The target was the excreted virulence factor EspC from Streptoalloteichus: MSGFDVVISALSSAGDAATRAGEQARVVDLAAVLREVTEALPGTRSADTAGKLADFWQTRIKDWSGASAAFGHDLKESARLYADNERAAEHGFSPDPGR

The starting design was an 88-residue minibinder: GKKEELEAAIEKVELRIEKNKAQIAVFAEDFEDLKKLAKADAEGSEDKKKIVENILEKLVDPFLKVFGPFIDELEKIKKRLEEAMKKS

In silico complex, binder last:
């Protein structure tokens, strides 16, 4: 496998992994589990803390999922650009592939 | 050119690794803080202790099962990109 094929494969794999991680993060419901503390230990400091953590982690996981998806798309775009540049170089195309 | 673009990609992957590790560290601190408070609040009741331990176990597995393998995969990918840069 050439050096450019390794780069293209690595970038595409990273993009796929980031997309999968973002999708998997969306099904994690830590907030539901944290709110079980409120039901088990009502009126306590731990119940109050669990409620605040539920709100905090619900938002953070959502943001993390979106950031992972955006990162994945960036890497897949990079892989496409590397592949296009390699094809142009092999066929004697200009280094500036303007339209 | 191409070497600078590869270096930028390696930096992006490394930054993502660092961000994910930082997120796991924040979760670990929040988990430990809640664990201490919940165990203290359940003190004196064996039934509440069992419920708390079950809840705490439910918090860890889903989080780590998503983000641990992602970090591991990104570390492998960073290594592959670094090797490609050495040969270019």
């Amino acid at each position: 496998m050439s050096g450019f094929d390794v780069v293209i494969s690595a970038l595409s794999s990273a993009g796929d992994a980031a997309t999968r991680a973002g999708e998997q993060a969306r099904v994690v419901d830590l907030a539901a589990v944290l709110r079980e503390v409120t039901e088990a230990l009502p009126g306590t400091r731990s119940a109050d803390t669990a409620g605040k953590l539920a709100d905090f982690w619900q938002t953070r996981i959502k943001d993390w999922s979106g950031a992972s998806a955006a990162f994945g798309h960036d890497l897949k775009e990079s892989a496409r650009l590397y592949a296009d540049n390699e094809r142009a170089a092999e066929h004697g195309f200009s280094p500036d592939p303007g339209r | 050119g191409k070497k600078e673009e590869l270096e930028a990609a390696i930096e992006k992957v490394e930054l993502r690794i660092e961000k994910n590790k930082a997120q796991i560290a924040v979760f670990a601190e929040d988990f430990e803080d809640l664990k201490k408070l919940a165990k203290a609040d359940a003190e004196g009741s064996e039934d509440k202790k069992k419920i708390v331990e079950n809840i705490l176990e439910k918090l860890v597995d889903p989080f780590l099962k998503v983000f641990g393998p992602f970090i591991d995969e990104l570390e492998k990918i960073k290594k592959r990109l670094e090797e490609a840069m050495k040969k270019s």

The binder's two helices lay along a largely helical site on the target, which included aromatic W57, W64 and F71, aliphatic L30, V33, V37 and L53, and an alanine-rich stretch from A10 to A21. All structures and binding changes described here were computed, not measured. Each design was made from the best design so far, and replacements were carried forward only where stated.

The complex with the E5H/L34K binder was predicted to be far looser than with the starting design. In helix 1, binder L34 had rested against target S46, T49, A50 and L53, whereas lysine kept only L53. H5 gained a hydrogen bond to target N85, so the charge at position 34 seemed the likelier cause.

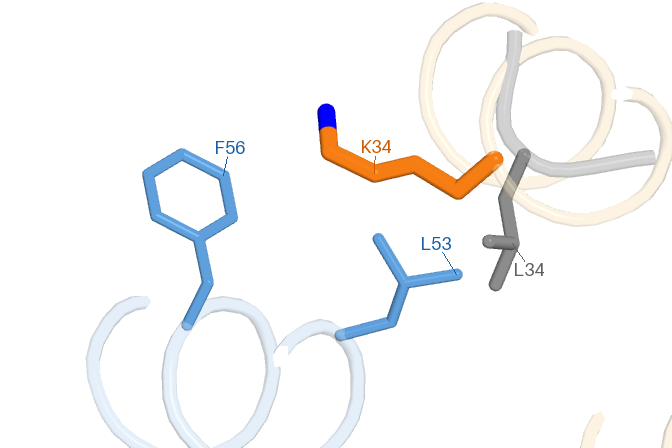
L34K near target L53 and F56, with the old binder overlaid on the new pose (old side chain gray, new orange, target residues blue). Dashes in these pictures mark polar contacts in a single prediction; the text counts only contacts that most of the models share.

For L15E/P62G, the modelled interface was better than that of the starting design, and both replacements were kept. Position 15 had no lasting target contact before or after. In helix 2, glycine only grazed target V28, which proline had contacted, while binder V66 gained target V28 and W64. Removing proline may have let the helix settle, although neither replacement was tested alone.

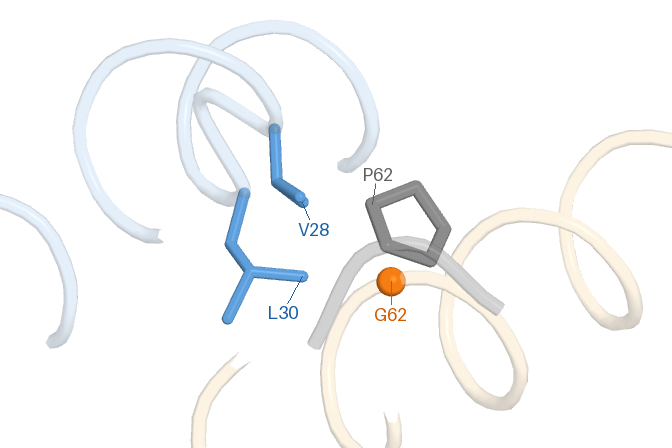
P62G beside target V28 and L30.

The next design carried I55W/F70S, and its predicted affinity fell below that of the best design so far. W55 lost target E36 but reached V33, L34 and A50. Binder F70 had spanned target A17, A18, A21, W64, S68 and F71, of which serine retained only W64. Losing that ring probably outweighed anything tryptophan added.

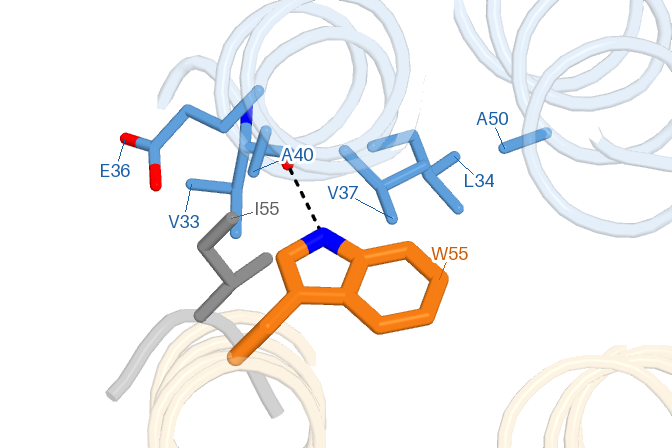
I55W among target V33, L34, E36, V37 and A50.

Predicted engagement of the target waned sharply with L34Q/F63L. Q34 hydrogen-bonded to target T49 and the S46 backbone, while the smaller L63 kept target L30 but lost W57. The new bonds may not have repaid the cost of burying a polar amide, and the missing aromatic contact could also have mattered.

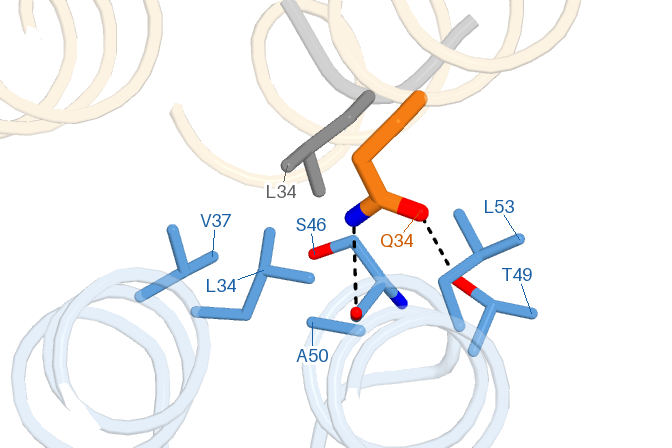
L34Q with target S46, T49, A50 and L53.

The R16I/R80D complex was expected to be looser than that of the best design so far. I16 kept target F71 but lost A67. Binder R80 had hydrogen-bonded to target S9 and lain against A10, and the short, acidic aspartate did neither. Either loss of reach could have contributed.

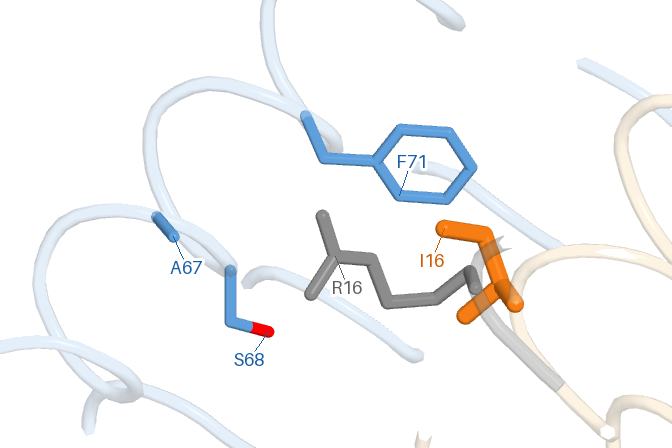
R16I near target A67, S68 and F71.

The computed interface for E5S/I77G was worse than that of the best design so far. S5 touched target Y82, but glycine gave up the contacts of binder I77 with target A10, S13 and A14. It probably left this shallow surface uncovered and may also have destabilized helix 2.

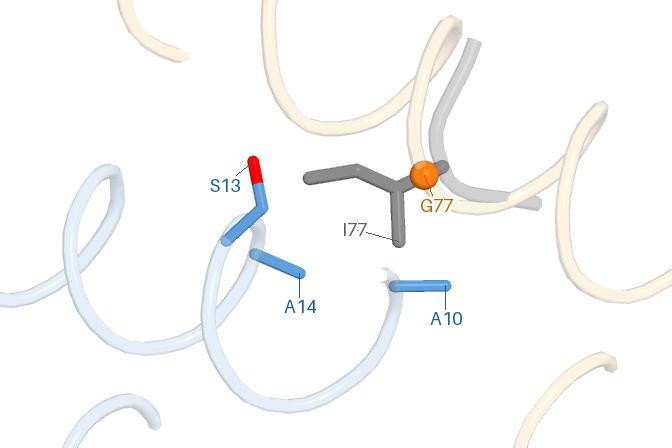
I77G opposite target A10, S13 and A14.

With D30E/L59I, predicted affinity was essentially neither raised nor lowered. E30 preserved the hydrogen bond to target W57 and added a salt bridge to R60, while I59 kept target V33 and L34 and reached W57. Binder Q23, however, lost its hydrogen bond to target R60, perhaps offsetting the gains.

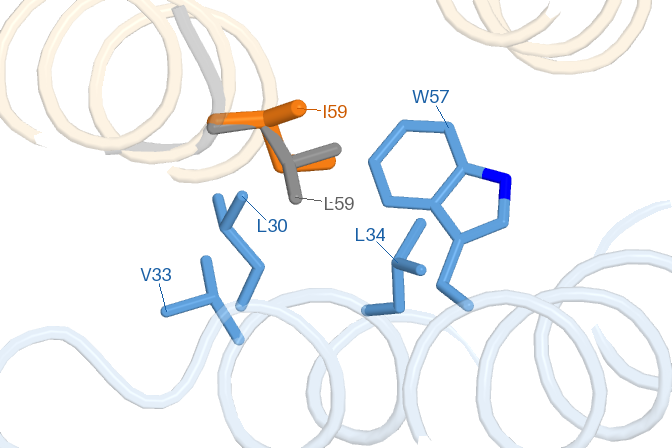
L59I among target L30, V33, L34 and W57.

Modelled engagement by the F67N/F70R design weakened. The two binder phenylalanines had together covered target I61, W64, S68, F71 and the alanines at 17, 18 and 21. Their polar successors touched only W64, suggesting that this mostly nonpolar patch needed hydrophobic cover.

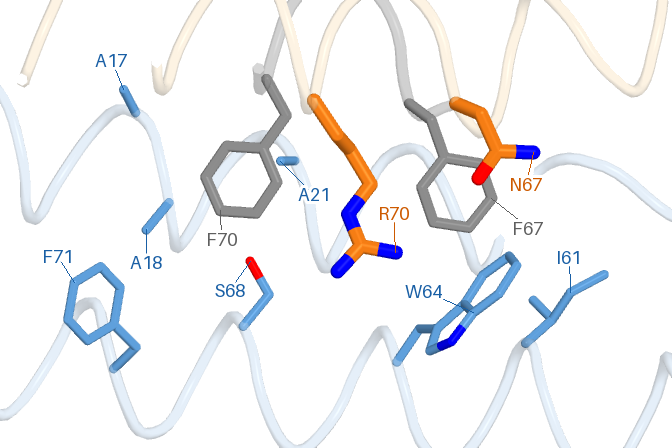
F67N/F70R with target A17, A18, A21, I61, W64 and F71.

The binder bearing I51L/L59F formed a complex predicted to be about as tight as with the best design so far. In helix 2, L51 made firmer contact with target A40, and F59 added target L30 to V33 and L34. Both positions stayed hydrophobic, and the extra contact brought no evident benefit.

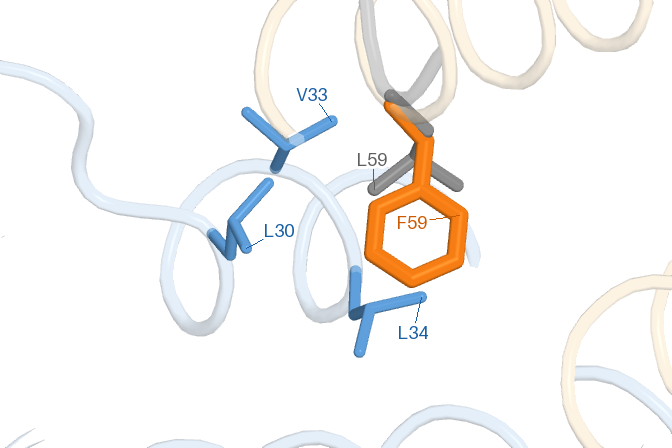
L59F against target L30, V33 and L34.

For D30F/L59F, the computed interface was about equal to that of the best design so far. F30 traded the hydrogen bond to target W57 for contact with K52 and F56, retaining L53, while F59 exchanged target V33 for L30. New nonpolar contact may have compensated for the lost bond.

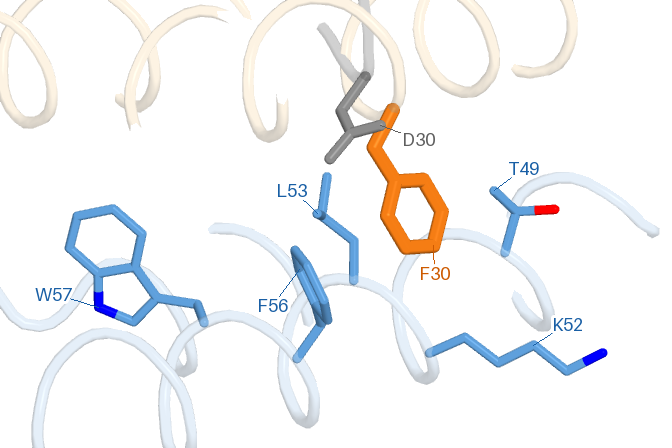
D30F near target K52, L53, F56 and W57.

The R80D/L81F design had lower predicted affinity than the best design so far. D80 again lost target S9 and A10. Binder L81 had fitted against target V7, A10 and L11, but the bulkier phenylalanine met only V7. Both designs containing D80 thus fared worse, although neither isolated its effect.

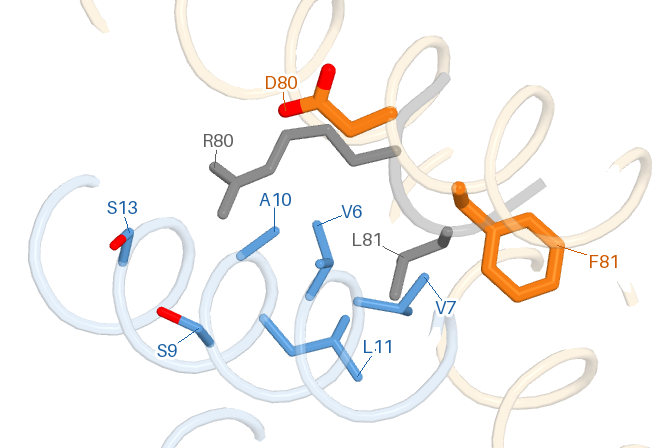
R80D/L81F beside target V7, S9, A10 and L11.

Computed engagement fell steeply with Q23R/I55Y. Binder Q23 had contacted target W57 and hydrogen-bonded to R60, whereas arginine lay against target W64, possibly repelled by R60. Y55 kept target V37 but lost E36, and nearby binder V52 lost target L41, so a poorly fitting ring may have added to the cost.

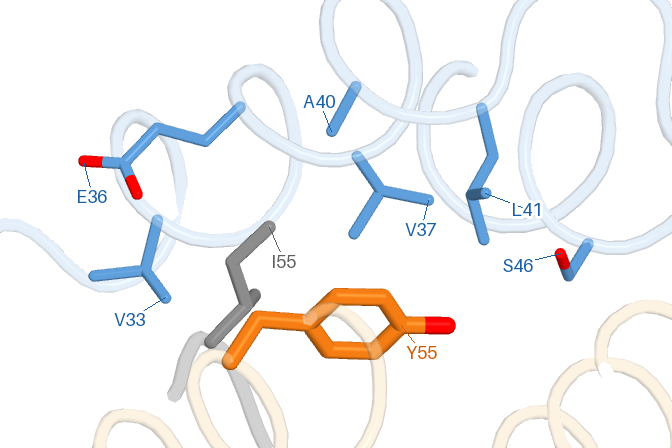
I55Y near target E36, V37 and L41.

The K2R/K12R complex was predicted to be about as tight as that of the best design so far. Early in helix 1, R2 reached target Y82 and N85 and formed a salt bridge with E86. R12 kept target L75 and added a hydrogen bond to S78. These polar additions apparently counted for little, perhaps because water competed for them.

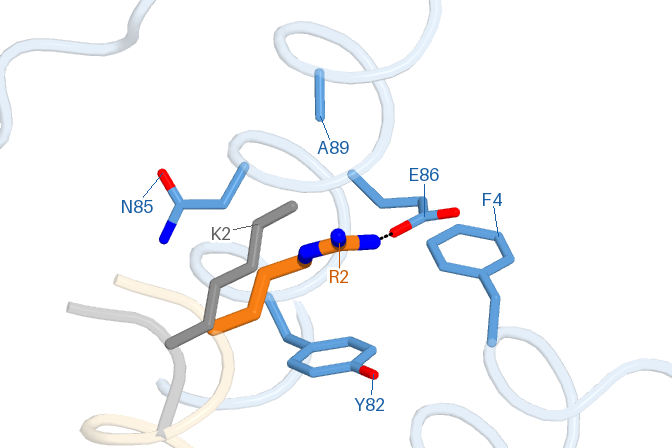
K2R with target Y82, N85 and E86.

The modelled interface for Q23E/R80T was better than that of the best design so far, and both replacements joined L15E/P62G. E23 formed a salt bridge with target R60, where glutamine had made a hydrogen bond. T80 kept target A10 but lost the bond to S9. Charge pairing was a plausible explanation, consistent with the poor result for R23, but threonine's share could not be separated.

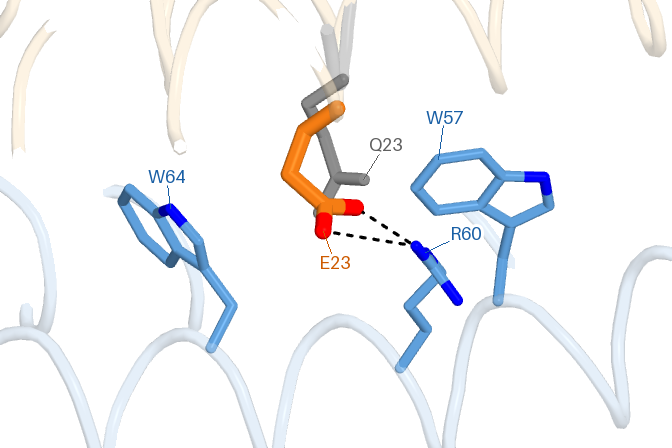
Q23E beside target W57, R60 and W64.

On this new background, L37E/A84T left predicted affinity about the same. E37 stayed against target R45 and S46 and hydrogen-bonded to T49, so this polar part of the site seemed to tolerate a charge. T84 gained contact with target G3 and V7, while binder T80 lost target A10.

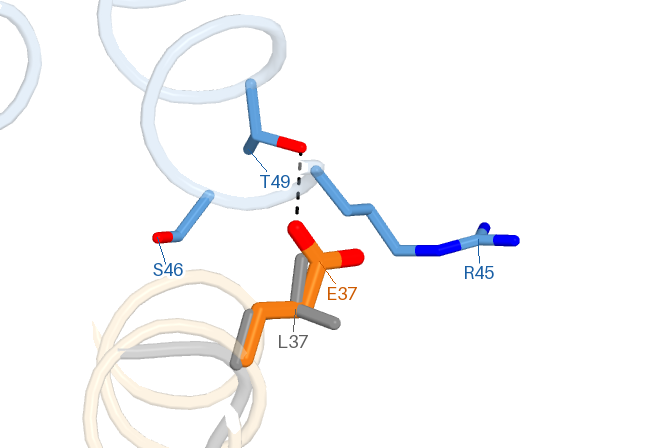
L37E with target R45, S46 and T49.

Predicted engagement by the F70L/T80W design declined. L70 still covered target A17, A18, A21 and W64 but no longer reached S68 or F71. W80, despite its size, touched only target A10, as threonine had. Hydrophobicity alone may therefore have been insufficient at position 70, though a penalty from tryptophan remained possible.

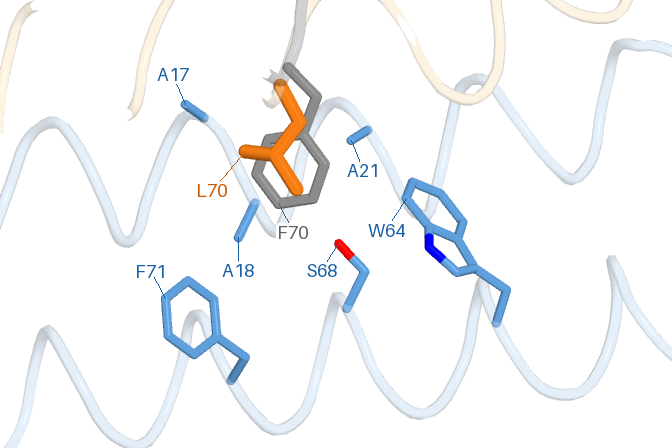
F70L among target A17, A18, A21, W64, S68 and F71.

With K48R/I77V, the complex was expected to be about as tight as with the best design so far. R48 lay against target loop residue L41, as lysine had. V77 lost target S13 but, unlike the earlier glycine, kept A10 and A14, which apparently sufficed.

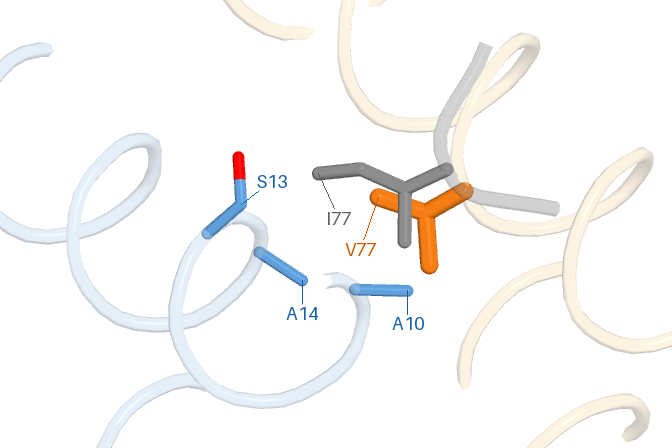
I77V opposite target A10, S13 and A14.

The computed interface for P69I/F70R was far worse than that of the best design so far. Position 69 made no persistent target contact in either form. R70 touched target A21 and W64 and hydrogen-bonded to the A21 backbone, but lost A17, A18, S68 and F71. Placing a charge on this patch was probably costly, although an indirect effect of P69I could not be excluded.

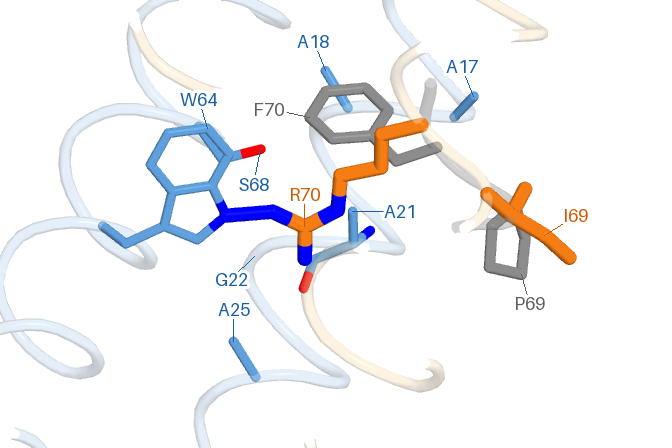
P69I/F70R near target A17, A18, A21, W64 and S68.

The best design overall carried L15E/Q23E/P62G/R80T and was predicted to bind far better than the starting design, with a confidently modelled interface: GKKEELEAAIEKVEERIEKNKAEIAVFAEDFEDLKKLAKADAEGSEDKKKIVENILEKLVDGFLKVFGPFIDELEKIKKTLEEAMKKS

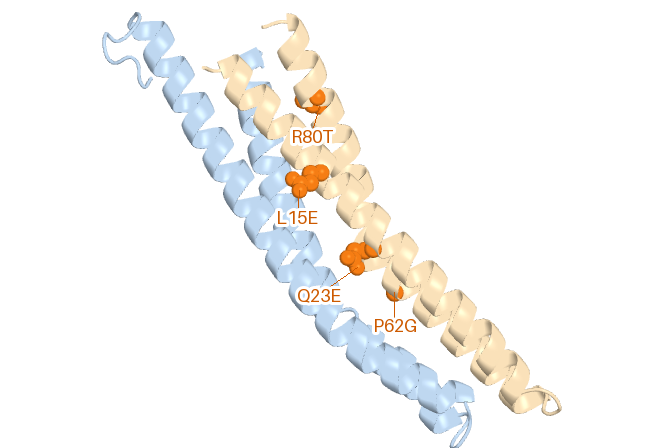
The whole final complex, with the target pale blue, the binder pale orange and side chains that differ from the start as orange spheres.

Taken together, the predictions favored a hydrophobic binder face with polar partners at its margins, although paired replacements made each assignment an inference. Binder position 70 appeared to need phenylalanine, bridging the target's alanine patch to W64 and F71. Leucine suited position 34, against target A50 and L53. Along helix 2, the favored binder retained I55, aromatic F63 and F67, a branched aliphatic residue at 77, and L81. The gains came with glutamate at 23, facing target R60, alongside threonine at 80, and with glycine in place of proline at 62 alongside glutamate at 15.

Binder positions 2, 12, 30 and 37 tolerated change, and 59 accepted several hydrophobic side chains, but extra contacts there brought no predicted gain. The predictions disfavored designs with polar or charged residues at 34, 67 or 70, leucine at 63 or 70, large rings at 55, 80 or 81, arginine at 23, glycine at 77 or aspartate at 80.